The target was ClpS, the bacterial ATP-dependent Clp protease adapter protein.

Target sequence: MTVTVDLDTDIKVNEQIKDFVQEPGKYKVIFLNDDATPMDFVVEILVQVFKHSEKTAQELTMKIHKDGTAIVGLYSFEIAEQRSLEATKLARANGFPLQIQIEKE

Starting nanobody, numbered sequentially along the chain: QVQLVESGGGVVQPGRSLRLSCAASGSTSSIVFMGWYRQAPGKQRELVASIFSRGGSTNYADSVKGRFTISRDNSKNTMYLQMNSLKPEDTAVYYCYAFSLSEDDDGLIESDIYWGQGTQVTVSS

Predicted structure:
């Protein structure tokens, strides 16, 4: 699976919920598997950007590989958006097509 | 703040080798990976190789696999690119690149991207 990343389009946002709506909702950050992004790179992103332990990052990476997707975090929209953006930047800087989506829980 | 200084470029004949160096200084503890990009005249910059600061995992463009080796000396904050079996197609300006991350007390993260000034590699007969 190959994912092309554009900063404006790589973070999918439920536009029915704007920042001024003060719902205490959480947002799922979802990693999608692809055939080009190395597993050890995904582990590093999960540790460095999403602050998981090495063990949890390895487990999540295996789940992404086996299941095609995994929820890697649950955050406020601001944090979900920012971490997804930074992870995407890091992936593209290495030439990897990693796709990250944000969905309301 | 990170400063990157490349060295080691030059003019060589096809089949020969060069070793590029990139010395990092400043706030280097926040660097999560470093790498090399190159840009030939009229073309877009392309990734050549990268290396993580932790663990040392490497990645290479297909066009250089088996010929180029990236490495890092953490004690000197210096990254190297050993370029063997050079071809005319490797002619380009080579840029060192570093990606750093920091986190504030609220859990917000901030990335910074640093580039060197570039070093010319020319492979010609």
């Amino acid at each position: 699976m190959t994912v092309t990343v554009d900063l404006d389009t790589d973070i999918k946002v439920n536009e029915q919920i704007k920042d001024f709506v003060q719902e205490p909702g959480k947002y799922k950050v979802i990693f999608l598997n692809d055939d080009a992004t190395p597993m050890d790179f995904v582990v590093e992103i999960l540790v460095q950007v999403f602050k998981h332990s090495e063990k949890t990052a390895q487990e999540l990476t295996m789940k992404i590989h086996k299941d095609g997707t995994a929820i890697v975090g649950l955050y406020s929209f601001e944090i979900a958006e920012q971490r997804s953006l930074e992870a995407t930047k890091l992936a593209r800087a290495n030439g990897f097509p990693l796709q990250i989506q944000i969905e309301k829980e | 703040q990170v400063q990157l200084v490349e060295s080691g470029g030059g003019v060589v004949q096809p089949g020969r080798s060069l070793r590029l160096s990139c010395a990092a200084s400043g706030s280097t503890s926040s660097i999560v990976f470093m790498g090399w990009y190159r840009q030939a005249p009229g073309k877009q910059r392309e990734l050549v190789a990268s290396i993580f600061s932790r663990g040392g995992s490497t990645n290479y463009a297909d066009s250089v696999k088996g010929r180029f080796t990236i490495s890092r000396d953490n004690s000197k904050n210096t990254m190297y690119l050993q370029m063997n079996s050079l071809k005319p197609e490797d002619t380009a300006v080579y840029y060192c690149y570093a990606f750093s991350l920091s986190e504030d007390d609220d859990g917000l993260i901030e990335s910074d991207i640093y580039w060197g000034q570039g070093t010319q590699v020319t492979v010609s007969s």

All structures and binding effects here were computed, and confirming them would take experiments.

The first trial made the swap F33S in the nanobody's CDR1, where phenylalanine had rested against target residues L90, A93 and N94. When binding was evaluated computationally, the swap helped. Serine traded those contacts for a hydrogen bond to the target's N94, suggesting that a small polar group suited this amide better than a ring did. F33S entered the working design.

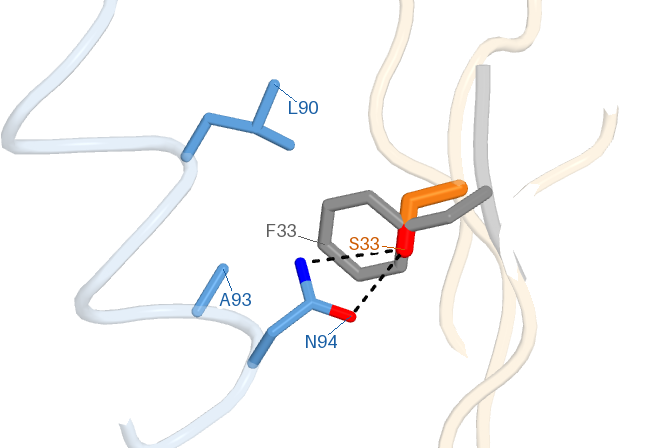
F33S, with the old side chain in gray, the new one in orange, and target residues L90, A93 and N94 in blue. Here and below, any dashes link polar atoms that lie close in one sampled model; the discussion ignores those that don't recur across predictions.

Next came V32Y in CDR1 and L108Y in CDR3. The valine had touched the target's Q48 and L90, and the leucine its E78, I79 and Q82. As a result of the pair, much predicted affinity was lost, and neither was kept. Y108 held its neighbors and added a hydrogen bond to E78, while Y32 lost L90. Poorer nonpolar packing was a possible cause, though this trial could not separate the swaps.

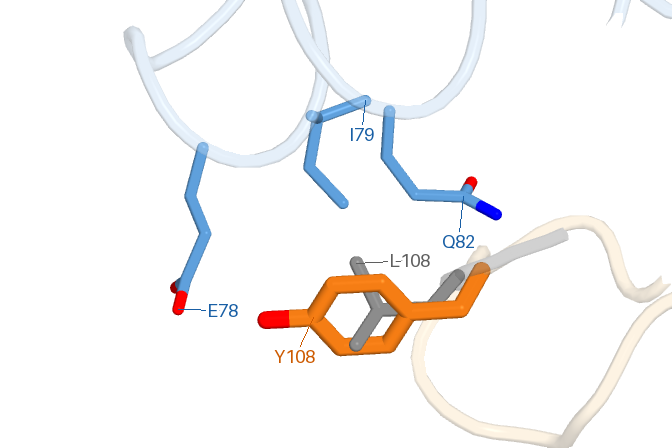
L108Y beside target residues E78, I79 and Q82.

S57T altered a CDR2 serine that hydrogen-bonded to the target's D40. In the modelled complex, the variant bound about as favorably as the working design. Threonine only grazed target residues D40 and F41, so the lost bond was probably worth little. Serine stayed.

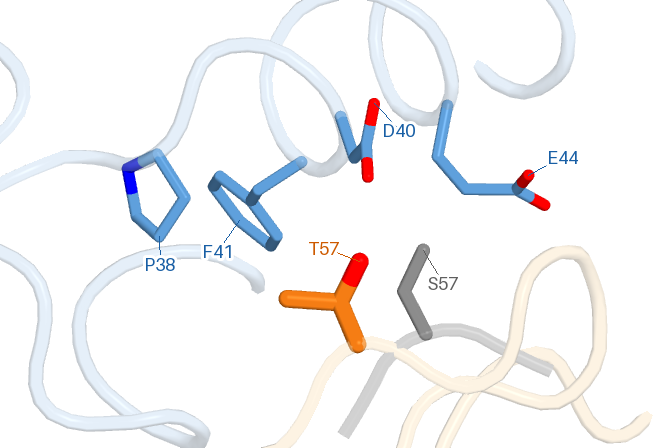
S57T with target residues P38, D40, F41 and E44.

G55S in CDR2 and E110S in CDR3 changed residues that had only brushed the target's E44 and Q82, respectively. Together they were expected to improve binding, and both were adopted. S55 hydrogen-bonded to E44, S110 lightly touched the target's E86, and the binder's F52 reached the target's N94. The new hydroxyl-to-carboxylate bond plausibly helped, but neither swap was tested alone.

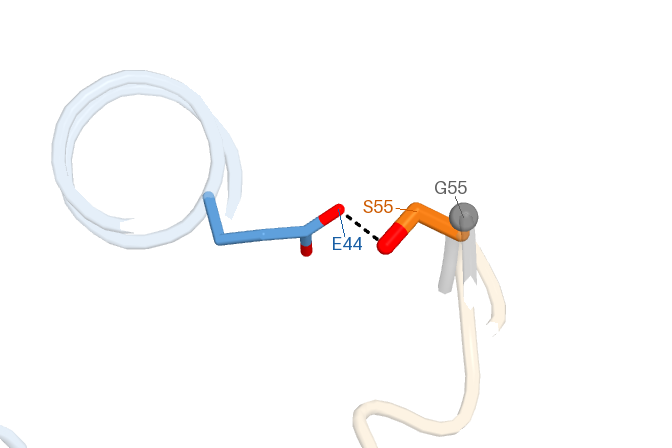
G55S next to the target's E44.

F99L replaced a CDR3 ring that lay against the target's K89, L90 and A93. The model said this weakened the interface, so F99 remained. Leucine no longer reached K89, the binder's V32 and F52 lost contact with L90, and its S33 lost the bond to the target's N94. The broad ring seemed to support its neighbors' contacts as well as its own.

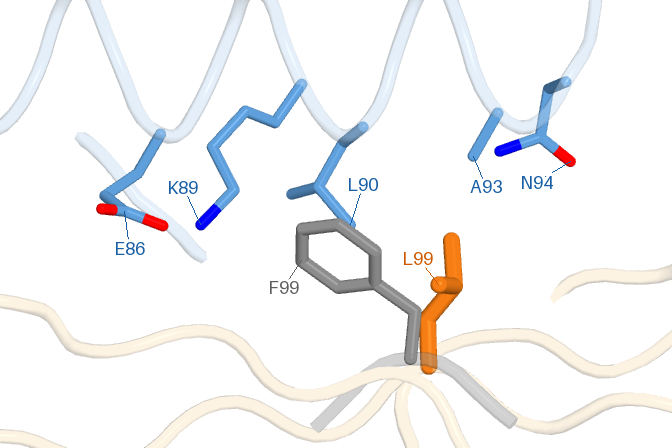
F99L among target residues K89, L90, A93 and N94.

R54L removed a CDR2 arginine that formed salt bridges with the target's E44 and E54 and leaned on its V47. With this swap, we saw looser predicted binding. Leucine touched E44 and V47 and bonded to E44 through its backbone, which apparently could not replace a positive charge between two acids. The arginine was retained.

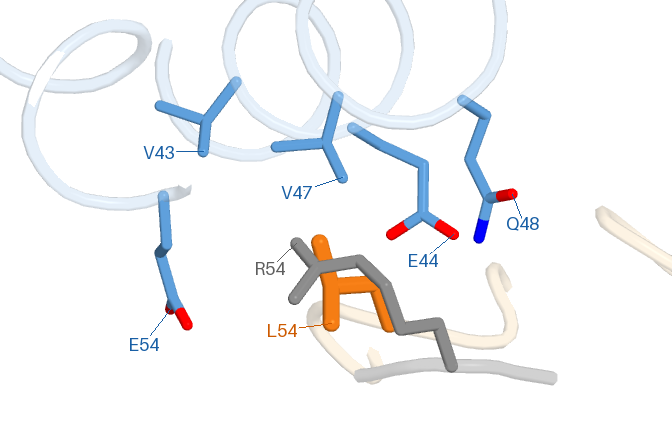
R54L facing target residues E44, V47 and E54.

L108Y was then tried alone, replacing a leucine that now touched the target's E78 and Q82. In the computed evaluation, it neither helped nor hurt binding appreciably, and was not kept. Tyrosine again hydrogen-bonded to the target's E78 and touched its I79 and Q82. This pointed to V32Y as the likelier cause of the earlier large loss, although the working design had changed in between.

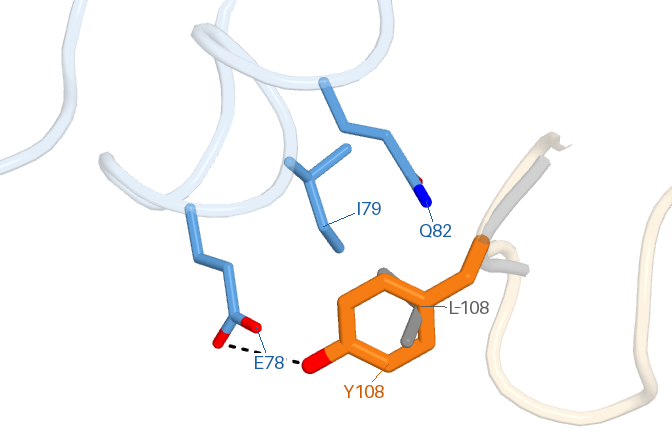
L108Y with target residues E78, I79 and Q82.

Another trial combined N59L and F99E. In CDR2, N59 had bonded to the backbone of the target's N94 and touched its F96, while F99 covered its K89, L90 and A93. As a result of these swaps, predicted affinity fell sharply, and both were dropped. The nanobody took a different pose, with E99 hydrogen-bonding to the target's S76 and L59 skimming its K18. Losing a polar anchor while putting charge on a largely nonpolar patch may have undone the original fit.

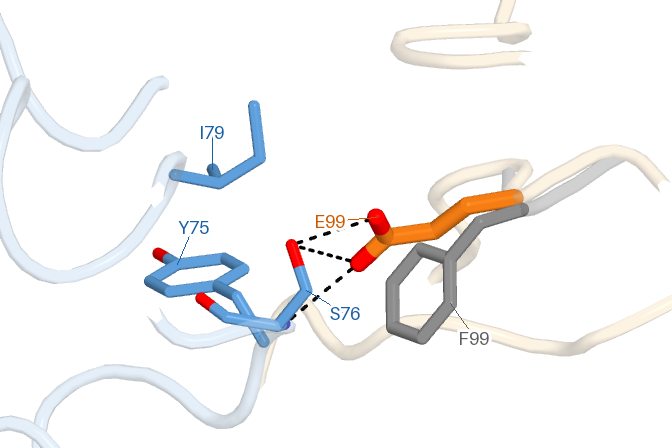
F99E near target residues Y75, S76 and I79, with the old binder laid onto the new pose.

L101E put an acid in place of a CDR3 leucine resting on the target's Q48. In the modelled complex, this variant bound far less favorably than the working design and was set aside. Glutamate made only glancing contact with target residues Q48, V49 and K51, and the binder's F52 lost the target's N94. With no salt bridge to K51, the new charge probably went uncompensated.

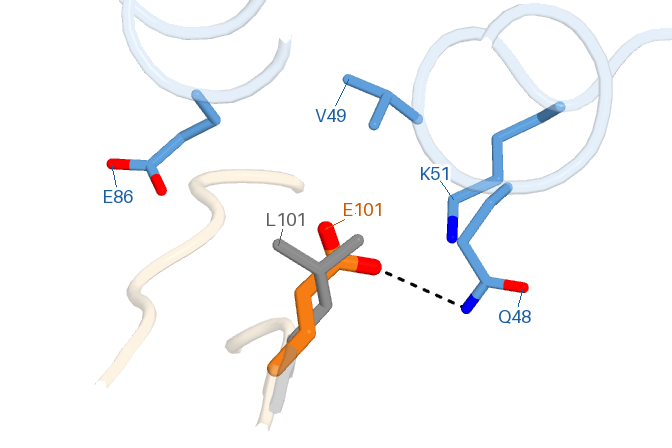
L101E with target residues Q48, V49, K51 and E86.

N59P and F99G revisited the asparagine beside the target's N94 and F96 and the ring over its K89, L90 and A93. The pair was expected to weaken binding and was not adopted. Proline touched the target's P38 and F96 but lacked the hydrogen bond, and glycine scarcely reached L90. The binder's F52 also lost several contacts. Gains elsewhere apparently fell short of covering these losses.

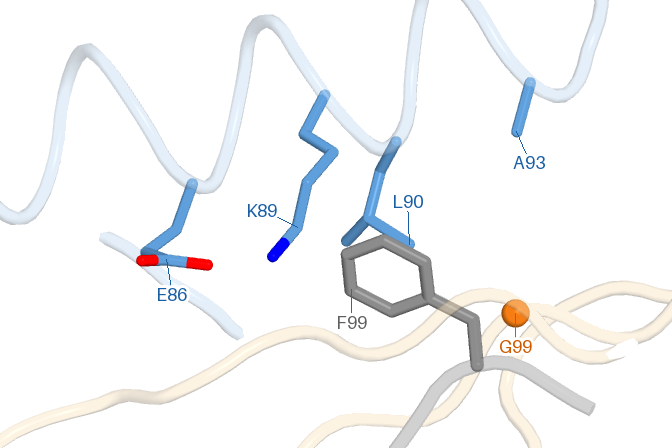
F99G opposite target residues E86, K89, L90 and A93.

F52M changed a CDR2 ring nestled among the target's F41, E44, L90 and N94. The model said the swap strengthened the interface, and it joined the working design. Methionine kept F41 and E44, and the binder's S50 settled against N94, but its V32 lost the target's Q48 and its S55 lost the bond to E44. A flexible side chain may have fitted more comfortably, though the contacts did not explain the gain.

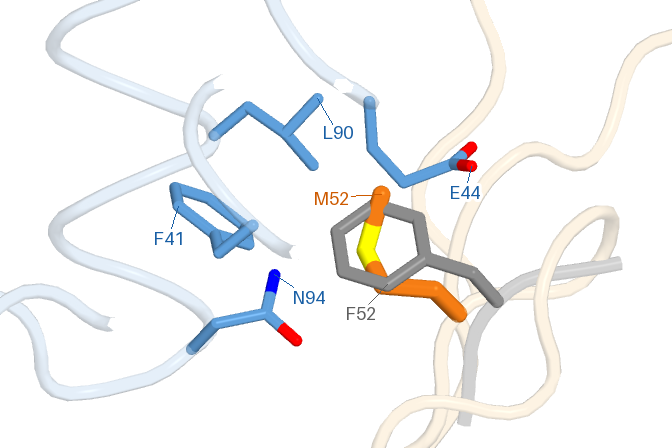
F52M among target residues F41, E44, L90 and N94.

S55K and I109Y came together. S55 had touched the target's E44, while I109 in CDR3 lay against its V49, R83 and E86 and made a backbone hydrogen bond to its Q82. With both introduced, predicted binding held about steady, and neither was kept. K55 formed a salt bridge with the target's E54. Y109 bonded to the backbone of the target's V49 and reached its K51, but left E86. The exchanges may simply have balanced.

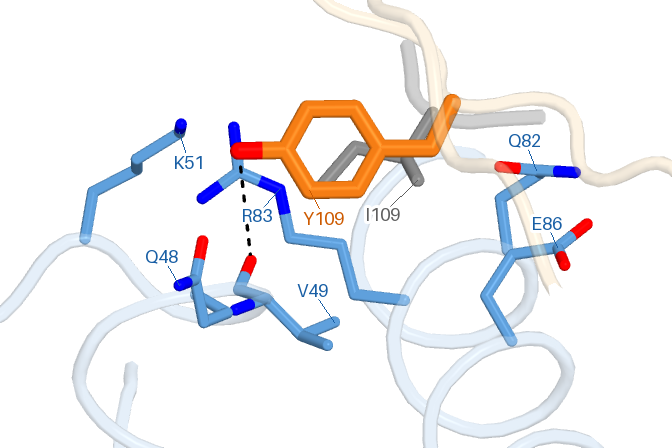
I109Y with target residues V49, K51, Q82, R83 and E86.

S57F and L108N replaced the serine bonded to the target's D40 and the leucine touching its E78 and Q82. As a result, predicted affinity was gained, and both were carried forward. F57 spread across target residues P38, D40, F41 and F96, while N108 hydrogen-bonded to Q82. The binder's V32 and S55 also recovered their lost interactions. Covering a proline and aromatic rings with phenylalanine was an appealing explanation, but the credit belonged to the pair.

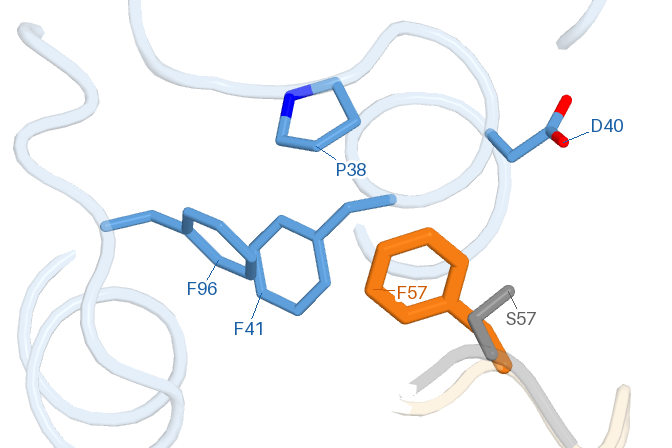
S57F beside target residues P38, D40, F41 and F96.

R54G and S111A followed. The arginine had bridged the target's E44 and E54 and touched its V47 and Q48, and the CDR3 serine had hydrogen-bonded to its E86 and K89. Evaluated computationally, the swaps hurt binding and were discarded. G54 offered only a backbone bond to E44, and A111 merely touched E86. The missing salt bridges likely mattered, as with R54L, though the serine's bonds may have counted too.

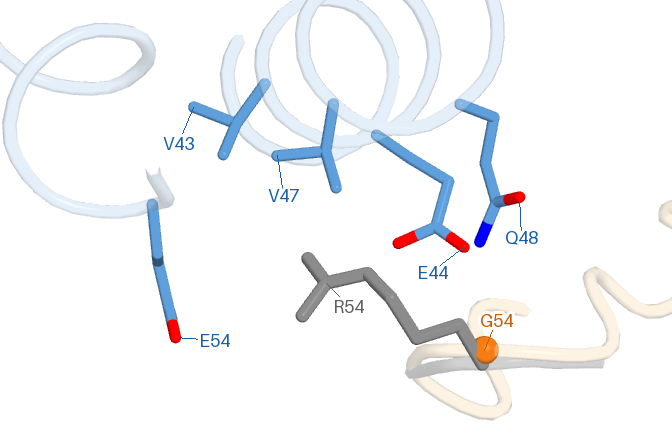
R54G with target residues E44, V47, Q48 and E54.

S111D changed that same serine between the target's E86 and K89. The modelled variant bound about as favorably as the working design, which kept S111. Aspartate made a salt bridge with K89 but sat close to the negative E86, so attraction and repulsion probably cancelled.

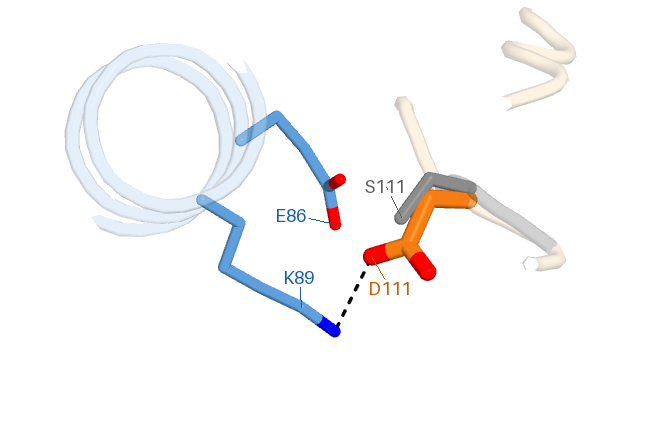
S111D with target residues E86 and K89.

S33A and F57Y altered the serine bonded to the target's N94 and the ring covering its P38, D40, F41 and F96. The combination was expected to weaken binding and was left out. Alanine could not make the hydrogen bond, and tyrosine lost contact with F41. Either loss could have been responsible.

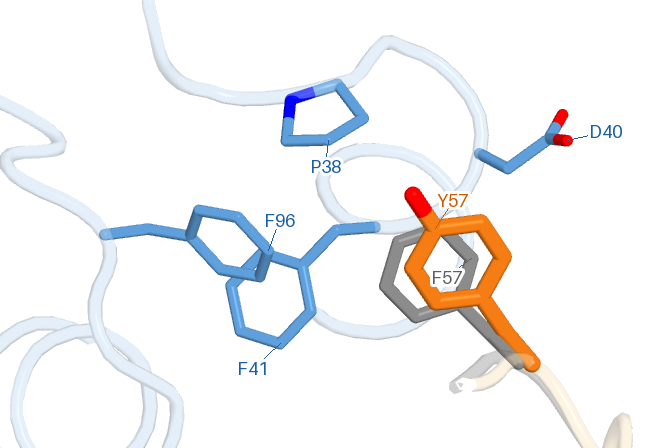
F57Y near target residues P38, D40, F41 and F96.

F57N and F99V replaced two rings, one on that same patch and one on the target's K89 and L90. The model said this greatly weakened the interface, so both rings stayed. N57 engaged only the target's D40, with a hydrogen bond, and V99 reached only L90. New backbone bonds from the binder's S111 apparently could not offset so much lost packing.

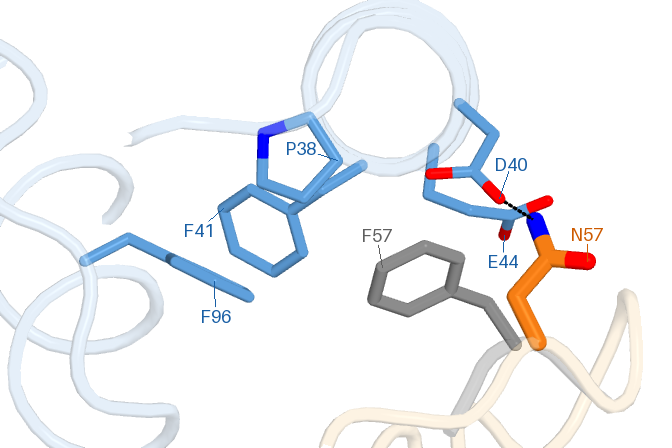
F57N with target residues P38, D40, F41 and F96.

S55T and I109L changed the serine bonded to the target's E44 and the isoleucine against its V49, Q82 and R83. On introducing them, we saw roughly steady predicted binding, and neither was adopted. Threonine preserved the bond to E44, while leucine kept the backbone bond to Q82 and shifted some packing to the target's E86. Similar side chains seemed to do similar jobs.

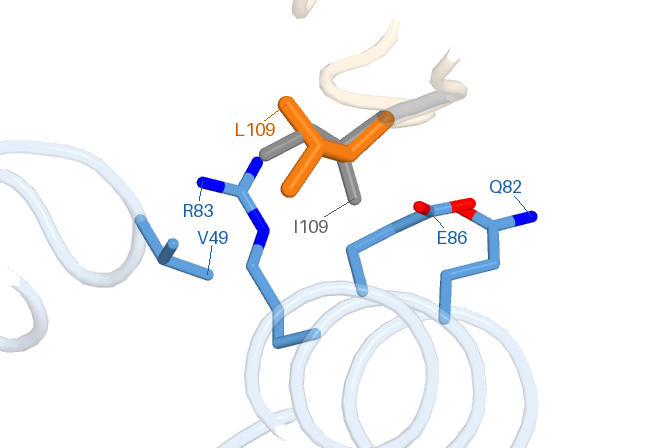
I109L beside target residues V49, Q82, R83 and E86.

The best design carried F33S, F52M, G55S, S57F, L108N and E110S. It was predicted to bind far better than the starting nanobody, with a confidently modelled interface.

Final sequence: QVQLVESGGGVVQPGRSLRLSCAASGSTSSIVSMGWYRQAPGKQRELVASIMSRSGFTNYADSVKGRFTISRDNSKNTMYLQMNSLKPEDTAVYYCYAFSLSEDDDGNISSDIYWGQGTQVTVSS

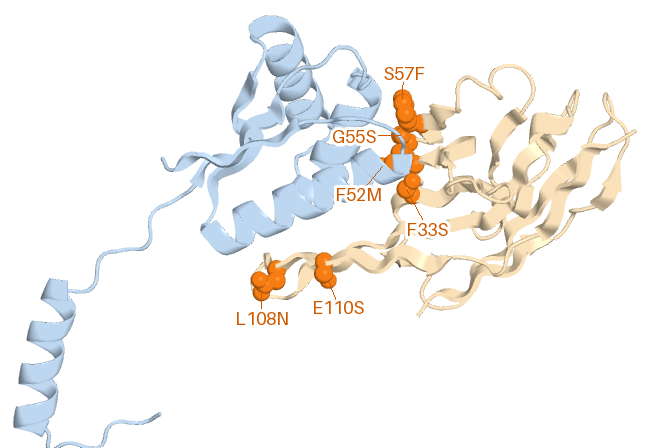
The final complex, with the target in pale blue, the binder in pale orange, and side chains that differ from the start as orange spheres.

For a ClpS binder, the predictions most clearly favored arginine at binder position 54, between the target's E44 and E54, and phenylalanine at 99, over its K89 and L90. Single swaps also favored leucine over glutamate at 101, methionine over phenylalanine at 52, and a small hydrogen-bonding serine at 33 facing the target's N94. Paired swaps gave more tentative support to phenylalanine at 57 on the patch around the target's F41 and F96, a compact valine at 32, a hydroxyl at 55 and asparagine at 59.

Binder positions 108, 109 and 111 tolerated the alternatives tried, and extra hydrogen bonds or salt bridges there did not guarantee a predicted gain. The changes to avoid, according to the predictions, were removing the positive charge at 54, shrinking the side chain at 99, placing an acid at 101 and, probably, putting a bulky ring at 32.